A tryptophan marks one end of the site studied here, a largely helical and hydrophobic surface on a nitroreductase from Actinomycetes. All structures and binding outcomes below were predicted by computation, and none was measured.

Target sequence: MNPLRATAVKIGSISWMPNYLPQIVKCDSALQKVTGGRLSLLDIATLPNVTIRVPGRSSGVMRTTRLLAVPDGDDWLIAGSYFGGPKMPQWVFNVRAADSVEISRHQRTWTAVPTELDGDDRADAWQKLRTVWPNFDLYEQRTDRRIPVFRLRPS

Starting binder, a 63-residue minibinder: EEYSKEDLKAIFKAAKFILKELKKKANENPDGKDGKEFIKIFKEFFKILFKDNDEEFLEYFLS

Co-folded model of the target and the binder:
């Protein structure tokens, strides 16, 4: 593992890290804005990532989230771990309610159908996710909630 | 080759901002070892990131 990703894994393993998420997200949003969307903190950490856009479940207002995402053929794998925090990320509820999501990466935008994975499909996806970000195993140990895993398939 | 000069400036500003916020939070809890360890690891990350680019950025960040 390259030293930038390895150090990011150390940072992401710290149990009080979720308490700083608002500040980290604000910093990341500013970096994305200044660079025209070319860079996020995930890119600096050498982590594969996408931006998803999905209507808010209750409001219908478009919500934009930059997420660690692992490619699997033409598909993308994402997980709602929130660094092992007890609270479910809001984007999970929005994706569950949506027929499709919009994905952006490297100035390209396309539509995908999300599938929440279970059983063997989830286990296979989890293995690919943890290979990129080993802290997923740690987060699973820290929380009683099952971390949701989605496959985003281009439509 | 990795980052343009503009992108390096943006990355450096982001690094300064997050480090400032972390130091502020750690000072609110001076007996908290977790905050100090977090700051140390963040400094290590940015030391790795900047070591092959601009010594001026590295010196400022580590001071």
């Amino acid at each position: 593992m390259n030293p930038l990703r390895a150090t990011a894994v150390k940072i992401g393993s710290i149990s009080w890290m979720p308490n700083y998420l608002p500040q980290i997200v604000k910093c990341d949003s500013a970096l994305q804005k200044v660079t025209g969307g070319r860079l996020s903190l995930l890119d600096i950490a050498t982590l594969p990532n996408v931006t998803i856009r999905v209507p808010g479940r209750s409001s219908g207002v478009m919500r934009t989230t930059r997420l660690l995402a692992v490619p699997d053929g033409d598909d993308w794998l994402i997980a709602g771990s929130y660094f092992g925090g007890p609270k479910m990320p809001q984007w999970v509820f929005n994706v569950r309610a949506a027929d499709s999501v919009e994905i952006s990466r490297h100035q390209r935008t396309w539509t995908a159908v999300p599938t929440e994975l279970d059983g063997d499909d989830r286990a296979d996806a989890w293995q690919k996710l943890r290979t990129v970000w080993p802290n997923f195993d740690l987060y699973e140990q820290r929380t009683d909630r099952r971390i949701p895993v989605f496959r985003l398939r281009p439509s | 080759e990795e980052y343009s000069k503009e992108d390096l400036k943006a990355i450096f500003k982001a690094a300064k901002f997050i480090l400032k916020e972390l130091k502020k939070k750690a000072n609110e809890n001076p007996d908290g070892k977790d905050g100090k360890e977090f700051i140390k690891i963040f400094k290590e990350f940015f030391k790795i990131l900047f070591k092959d680019n601009d010594e001026e950025f590295l010196e400022y960040f580590l001071s």

The binder's first helix lay against the target's Tyr20, Gln23, Ile24 and Cys27 and reached its loop at Arg38 and Leu39. The second ran from the target's Trp16 past Ile11 to Pro3 and Leu4. Each trial made substitutions in the baseline, the best design up to that point.

## Trial 1: Positions 11 and 21

I11L+E21A, both in the first helix, decreased predicted affinity and was dropped. The binder's Ile11 had packed against the target's Leu39 and Ile44, whereas Glu21 only grazed the target's Gln23. Leucine's different branching may have fitted less well, but the variant could not be placed reliably, and neither substitution was tested alone.

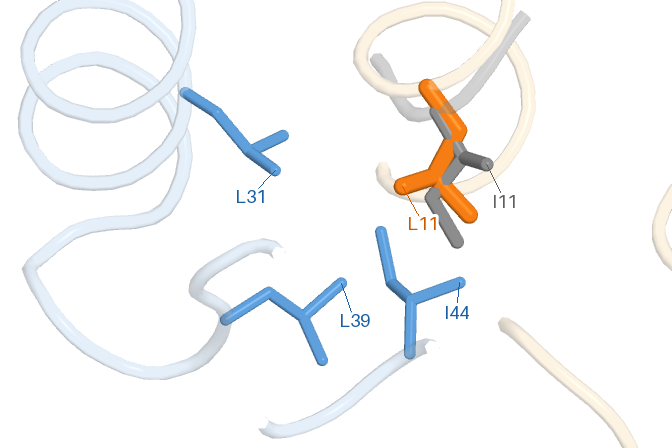
I11L near the target's Leu31, Leu39 and Ile44, with the old side chain gray, the new one orange and target residues blue. These views use one predicted model apiece and draw its polar contacts as dashes; the text follows the consensus of the predictions, so the two can differ.

## Trial 2: Positions 42 and 45

F42Y+F45L, in the second helix, was computed to be strongly unfavorable and was discarded. The binder's Phe42 had rested on the target's Ile11, and Phe45 on its Leu4, Thr7, Ile44 and Ala45. No dependable binding mode emerged. Either a hydroxyl on a greasy surface or the loss of a broad ring could have been responsible.

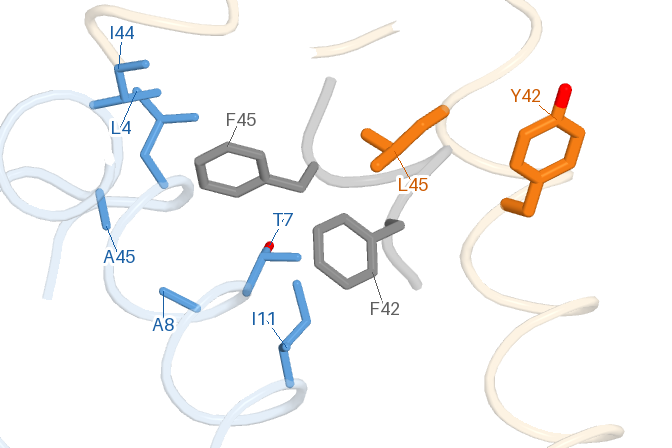
F42Y+F45L laid onto the earlier pose, near the target's Leu4, Thr7, Ile11 and Ile44.

## Trial 3: Positions 1 and 10

Predicted affinity increased with E1M+A10I, which became the baseline. In the first helix, Ile10 packed against the target's Val34 and Thr35, which alanine had scarcely reached, while the N-terminal Met1 merely brushed the target's Thr46. The binder's Glu21 also gained a salt bridge to the target's Lys26, and Ile18 lost contact with the target's Gln23. Fuller hydrophobic packing was a plausible cause, though the substitutions were not separated.

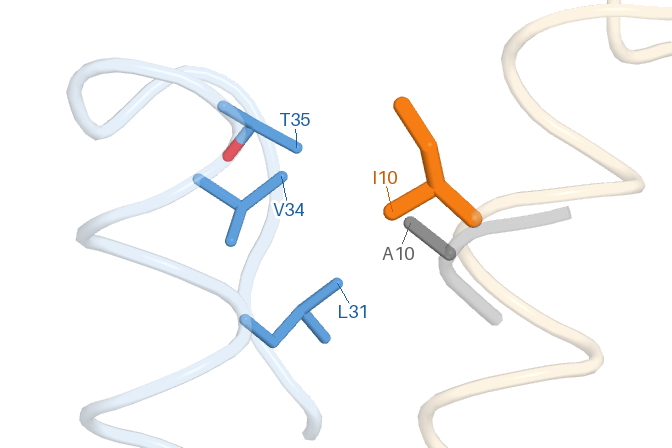
A10I beside the target's Leu31, Val34 and Thr35.

## Trial 4: Positions 34 and 48

D34N+I48Q left predicted affinity essentially unchanged and was not kept. At opposite ends of the second helix, Asn34 still lay on the target's Trp16 and Gln48 on its Pro3 and Leu4. Glutamine's methylene groups may have replaced enough of isoleucine's surface.

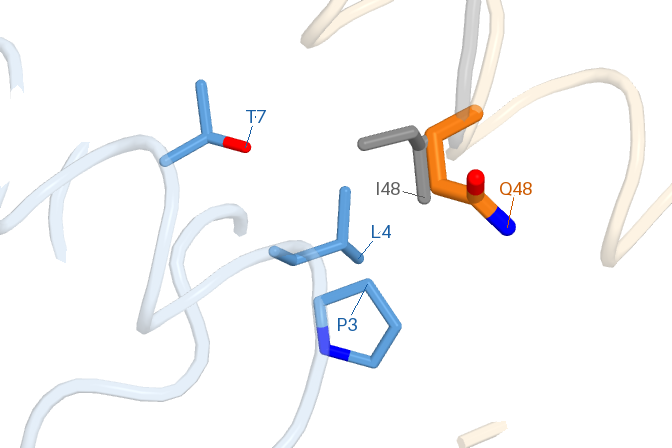
I48Q beside the target's Pro3, Leu4 and Thr7.

## Trial 5: Position 34

D34H alone was computed to be neutral, so the baseline stood. Histidine packed on the target's Trp16 as aspartate had, and the backbone of the binder's Gly35 gained a hydrogen bond to the target's Tyr20. Position 34 seemed to accept varied polar side chains.

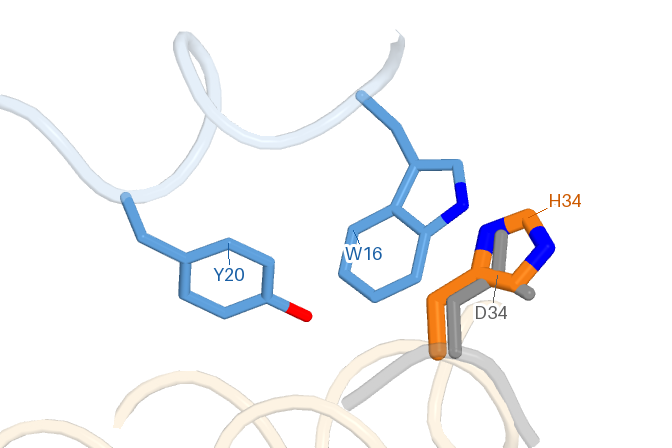
D34H with the target's Trp16 and Tyr20.

## Trial 6: Positions 3 and 34

Y3F+D34H was computed to be unfavorable and was set aside. In the N-terminal loop, Tyr3 had lightly touched the target's Leu39, Asp43 and Ile44, whereas Phe3 packed on Leu39. His34 behaved as before. Because D34H alone was neutral, losing the tyrosine hydroxyl was the likelier cause, although the contacts did not show why.

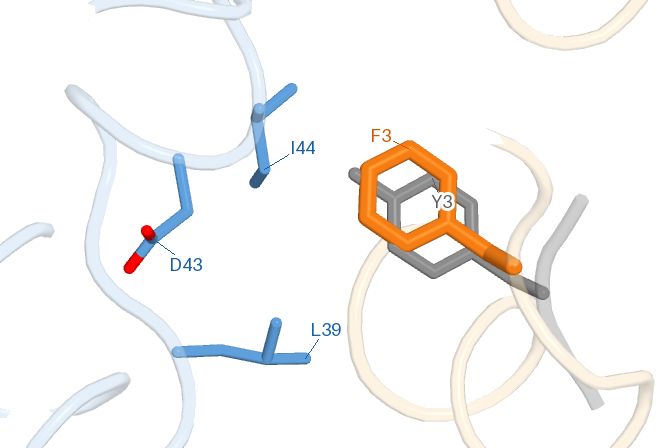
Y3F near the target's Leu39, Asp43 and Ile44.

## Trial 7: Positions 18 and 34

I18L+D34H increased predicted affinity, and both substitutions were carried forward. Leu18, in the first helix, met the target's Ile24 and Cys27 just as isoleucine had, and His34 repeated its earlier contacts. The neutral result for D34H alone pointed to I18L. With its partners unchanged, leucine may have offered a better shape or a greater helix propensity.

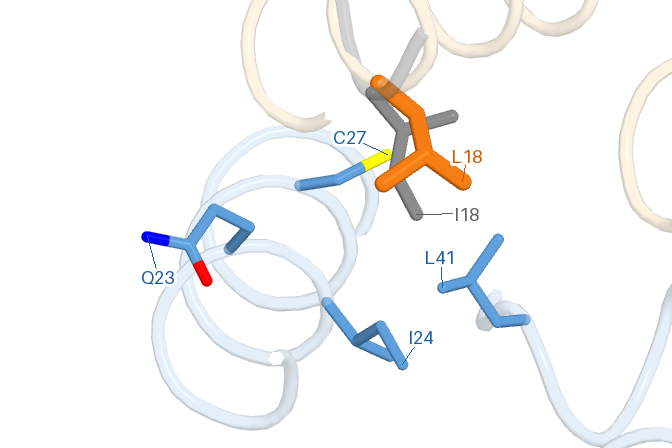
I18L among the target's Gln23, Ile24, Cys27 and Leu41.

## Trial 8: Position 10

I10T made no appreciable difference to predicted affinity, and isoleucine was retained. Packing on the target's Val34 and Thr35 gave way to glancing contact with these residues and Leu31. That a smaller, more polar side chain served equally well cast doubt on packing here as the source of the gain in trial 3.

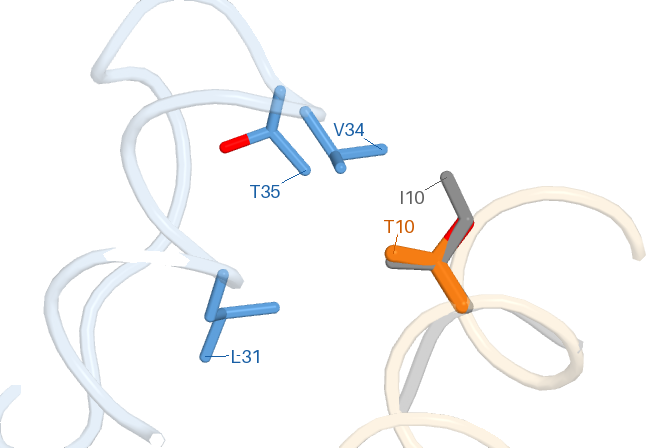
I10T beside the target's Leu31, Val34 and Thr35.

## Trial 9: Positions 3 and 48

With Y3E+I48A, predicted affinity decreased sharply, and the pair was rejected. The variant had no trustworthy placement. Glutamate in the binder's loop could have been repelled by the target's Asp43, while alanine in the second helix was probably too short to cover the target's Pro3 and Leu4. Their shares of the loss remained unknown.

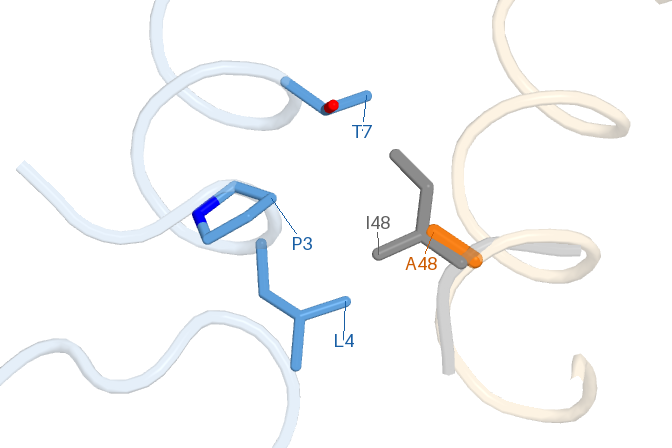
I48A near the target's Pro3, Leu4 and Thr7.

## Trial 10: Positions 25 and 45

K25M+F45S was computed to be highly unfavorable, leaving the baseline in place. Lys25, in the first helix, had lain along the target's Tyr20 and Gln23, and no convincing complex was predicted for the variant. Serine could hardly fill the mostly nonpolar space Phe45 had occupied, although removing the lysine's charge may also have mattered.

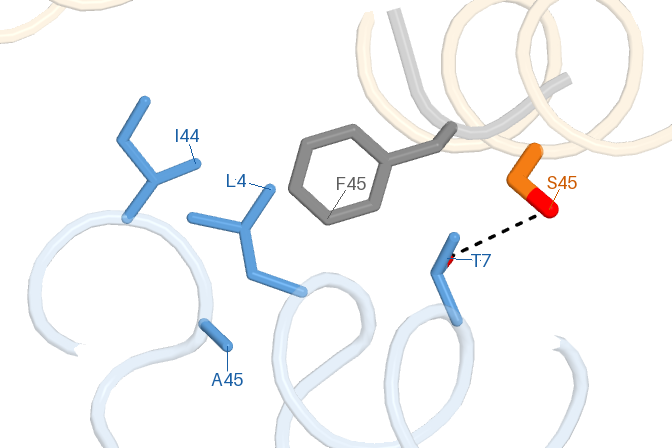
F45S among the target's Leu4, Thr7, Ile44 and Ala45.

## Trial 11: Positions 21 and 45

E21R+F45Q produced a large decrease in predicted affinity and was not adopted. Arg21 put a positive charge beside the target's Lys26, where glutamate had formed a salt bridge. Gln45 kept the target's Thr7 but lost Leu4, Ile44 and Ala45. Other contacts rearranged, with the binder's His34 replacing Gly35 in hydrogen bonding to the target's Tyr20. Repulsion and lost packing probably both contributed.

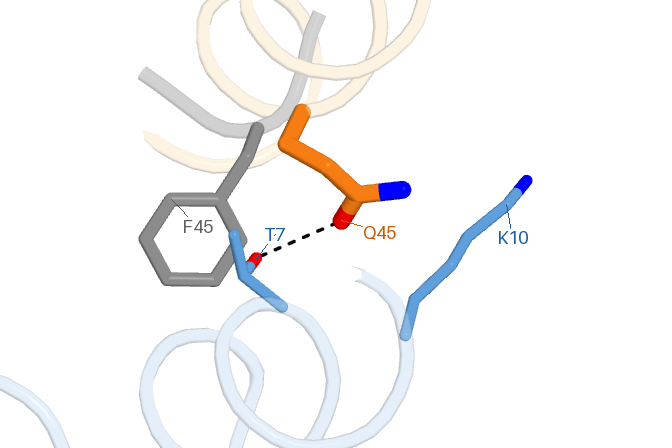
F45Q near the target's Thr7 and Lys10, with the old binder laid onto the new pose.

## Trial 12: Positions 18 and 21

Predicted affinity decreased steeply for L18K+E21P, which was abandoned. The binding mode was left uncertain. Lysine would bring a charge to the hydrophobic contact with the target's Ile24 and Cys27, while proline would remove the salt bridge to its Lys26 and could distort the binder's first helix.

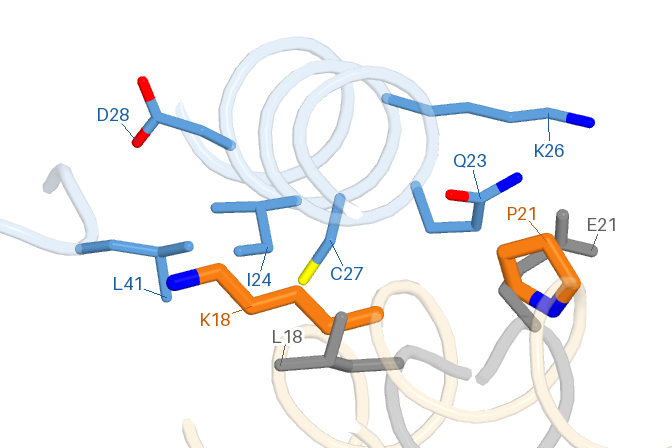
L18K+E21P laid onto the earlier pose, near the target's Gln23, Ile24, Lys26 and Cys27.

## Trial 13: Positions 41 and 45

I41T+F45R, in the second helix, was computed to be very unfavorable and was also discarded. No reliable arrangement was found. Threonine offered less nonpolar surface to the target's Ile11, on which the binder's Ile41 had packed, and arginine presumably suited the patch around the target's Leu4 and Ile44 poorly.

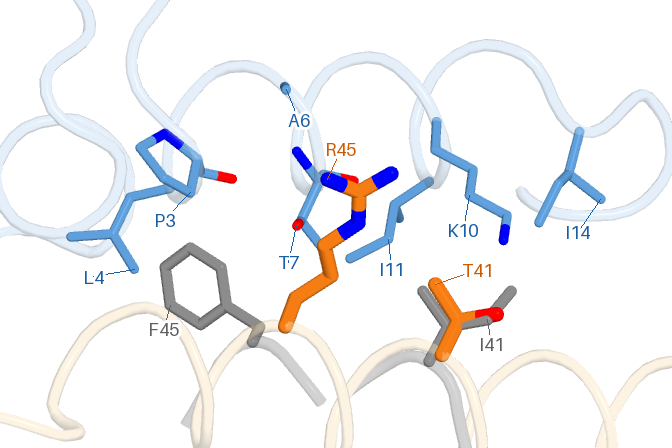
I41T+F45R laid onto the earlier pose, near the target's Leu4, Thr7, Lys10 and Ile11.

## Trial 14: Position 42

F42V was computed to be favorable and entered the baseline. Phe42 had packed on the target's Ile11 and Ile24, whereas valine made no persistent target contact. In the first helix, however, Leu18 and Leu22 gained packing on the target's Gln23, and Lys25 formed a hydrogen bond to the backbone of the target's Asn19. Removing bulk from the second helix may have let the first settle closer.

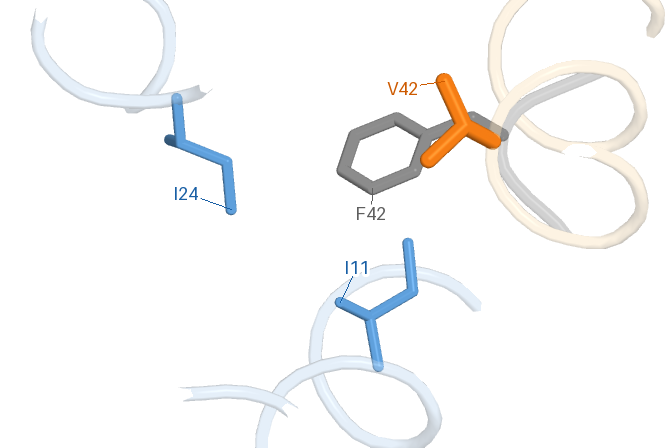
F42V near the target's Ile11 and Ile24.

## Trial 15: Position 22

L22H, in the first helix, greatly decreased predicted affinity, so leucine stayed. Histidine kept contact with the target's Tyr20 but lost Gln23, as did the binder's Leu18 and Lys25, and the Glu21 salt bridge broke. The binder's Tyr3 gained packing on the target's Leu39, and Glu44 paired with the target's Lys10, without making up the loss. The polar ring appeared to unseat this stretch of helix.

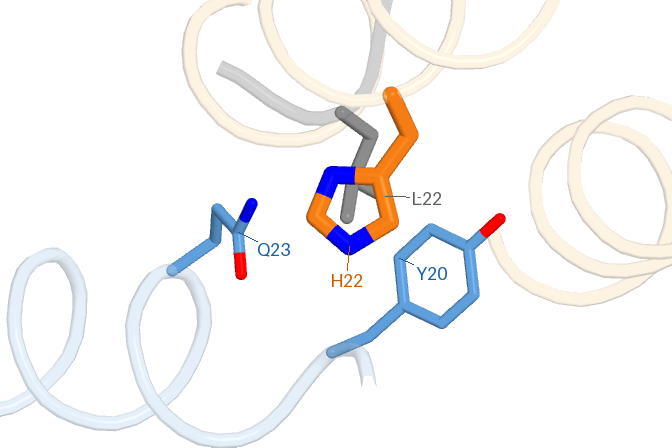
L22H beside the target's Tyr20 and Gln23.

## Trial 16: Positions 38 and 60

F38M+Y60K increased predicted affinity and was accepted. In the second helix, Met38 kept the target's Trp16, Met17 and Tyr20 but gave up its Ile11 and Ile24, and the binder's Lys25 lost packing on the target's Asn19. Position 60, in the third helix, had no lasting target contact before or after. Flexible methionine may have fitted better, but the contacts did not explain the gain, and Y60K could have acted indirectly.

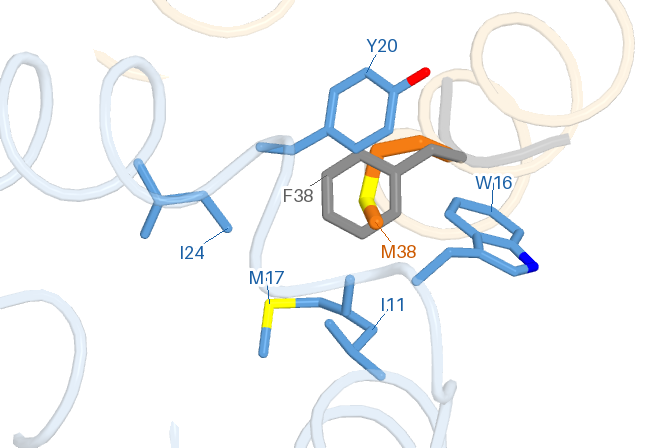
F38M among the target's Ile11, Trp16, Met17, Tyr20 and Ile24.

## The resulting design

The best design combined E1M+A10I+I18L+D34H+F38M+F42V+Y60K. Its predicted affinity was far above that of the starting binder, and its interface was modelled with confidence.

Final sequence: MEYSKEDLKIIFKAAKFLLKELKKKANENPDGKHGKEMIKIVKEFFKILFKDNDEEFLEKFLS

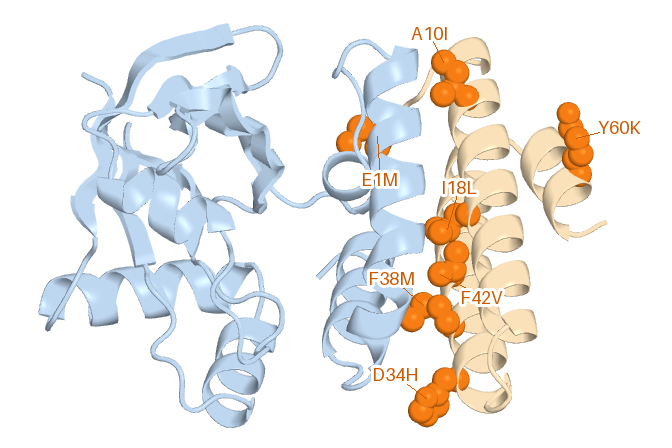
The final complex, with the target pale blue, the binder pale orange and side chains that differ from the start as orange spheres.

The predictions favored a hydrophobic face on the binder's first helix: Ile11 against the target's Leu39 and Ile44, Phe17 and Leu18 around its Cys27, and Leu22 on its Tyr20 and Gln23. Charged binder residues bordered this face, with Asp7 and Glu21 pairing with the target's Arg38 and Lys26, and Lys25 reaching the backbone of its Asn19.

On the second helix, they favored Phe45 over the target's Leu4, Thr7, Ile44 and Ala45. Every variant lacking this ring lost much predicted affinity, though each carried another substitution. The binder's Ile41 and Ile48 packed on either side, methionine was accommodated at position 38, and valine was preferred to phenylalanine at 42. Positions 10 and 34 were more permissive.

The computed results argued most directly against histidine at binder position 22 and phenylalanine at 3. On the weaker evidence of paired substitutions, they also discouraged smaller or polar residues at 45, a charge at 18, and proline or a positive charge at 21, opposite the target's Lys26.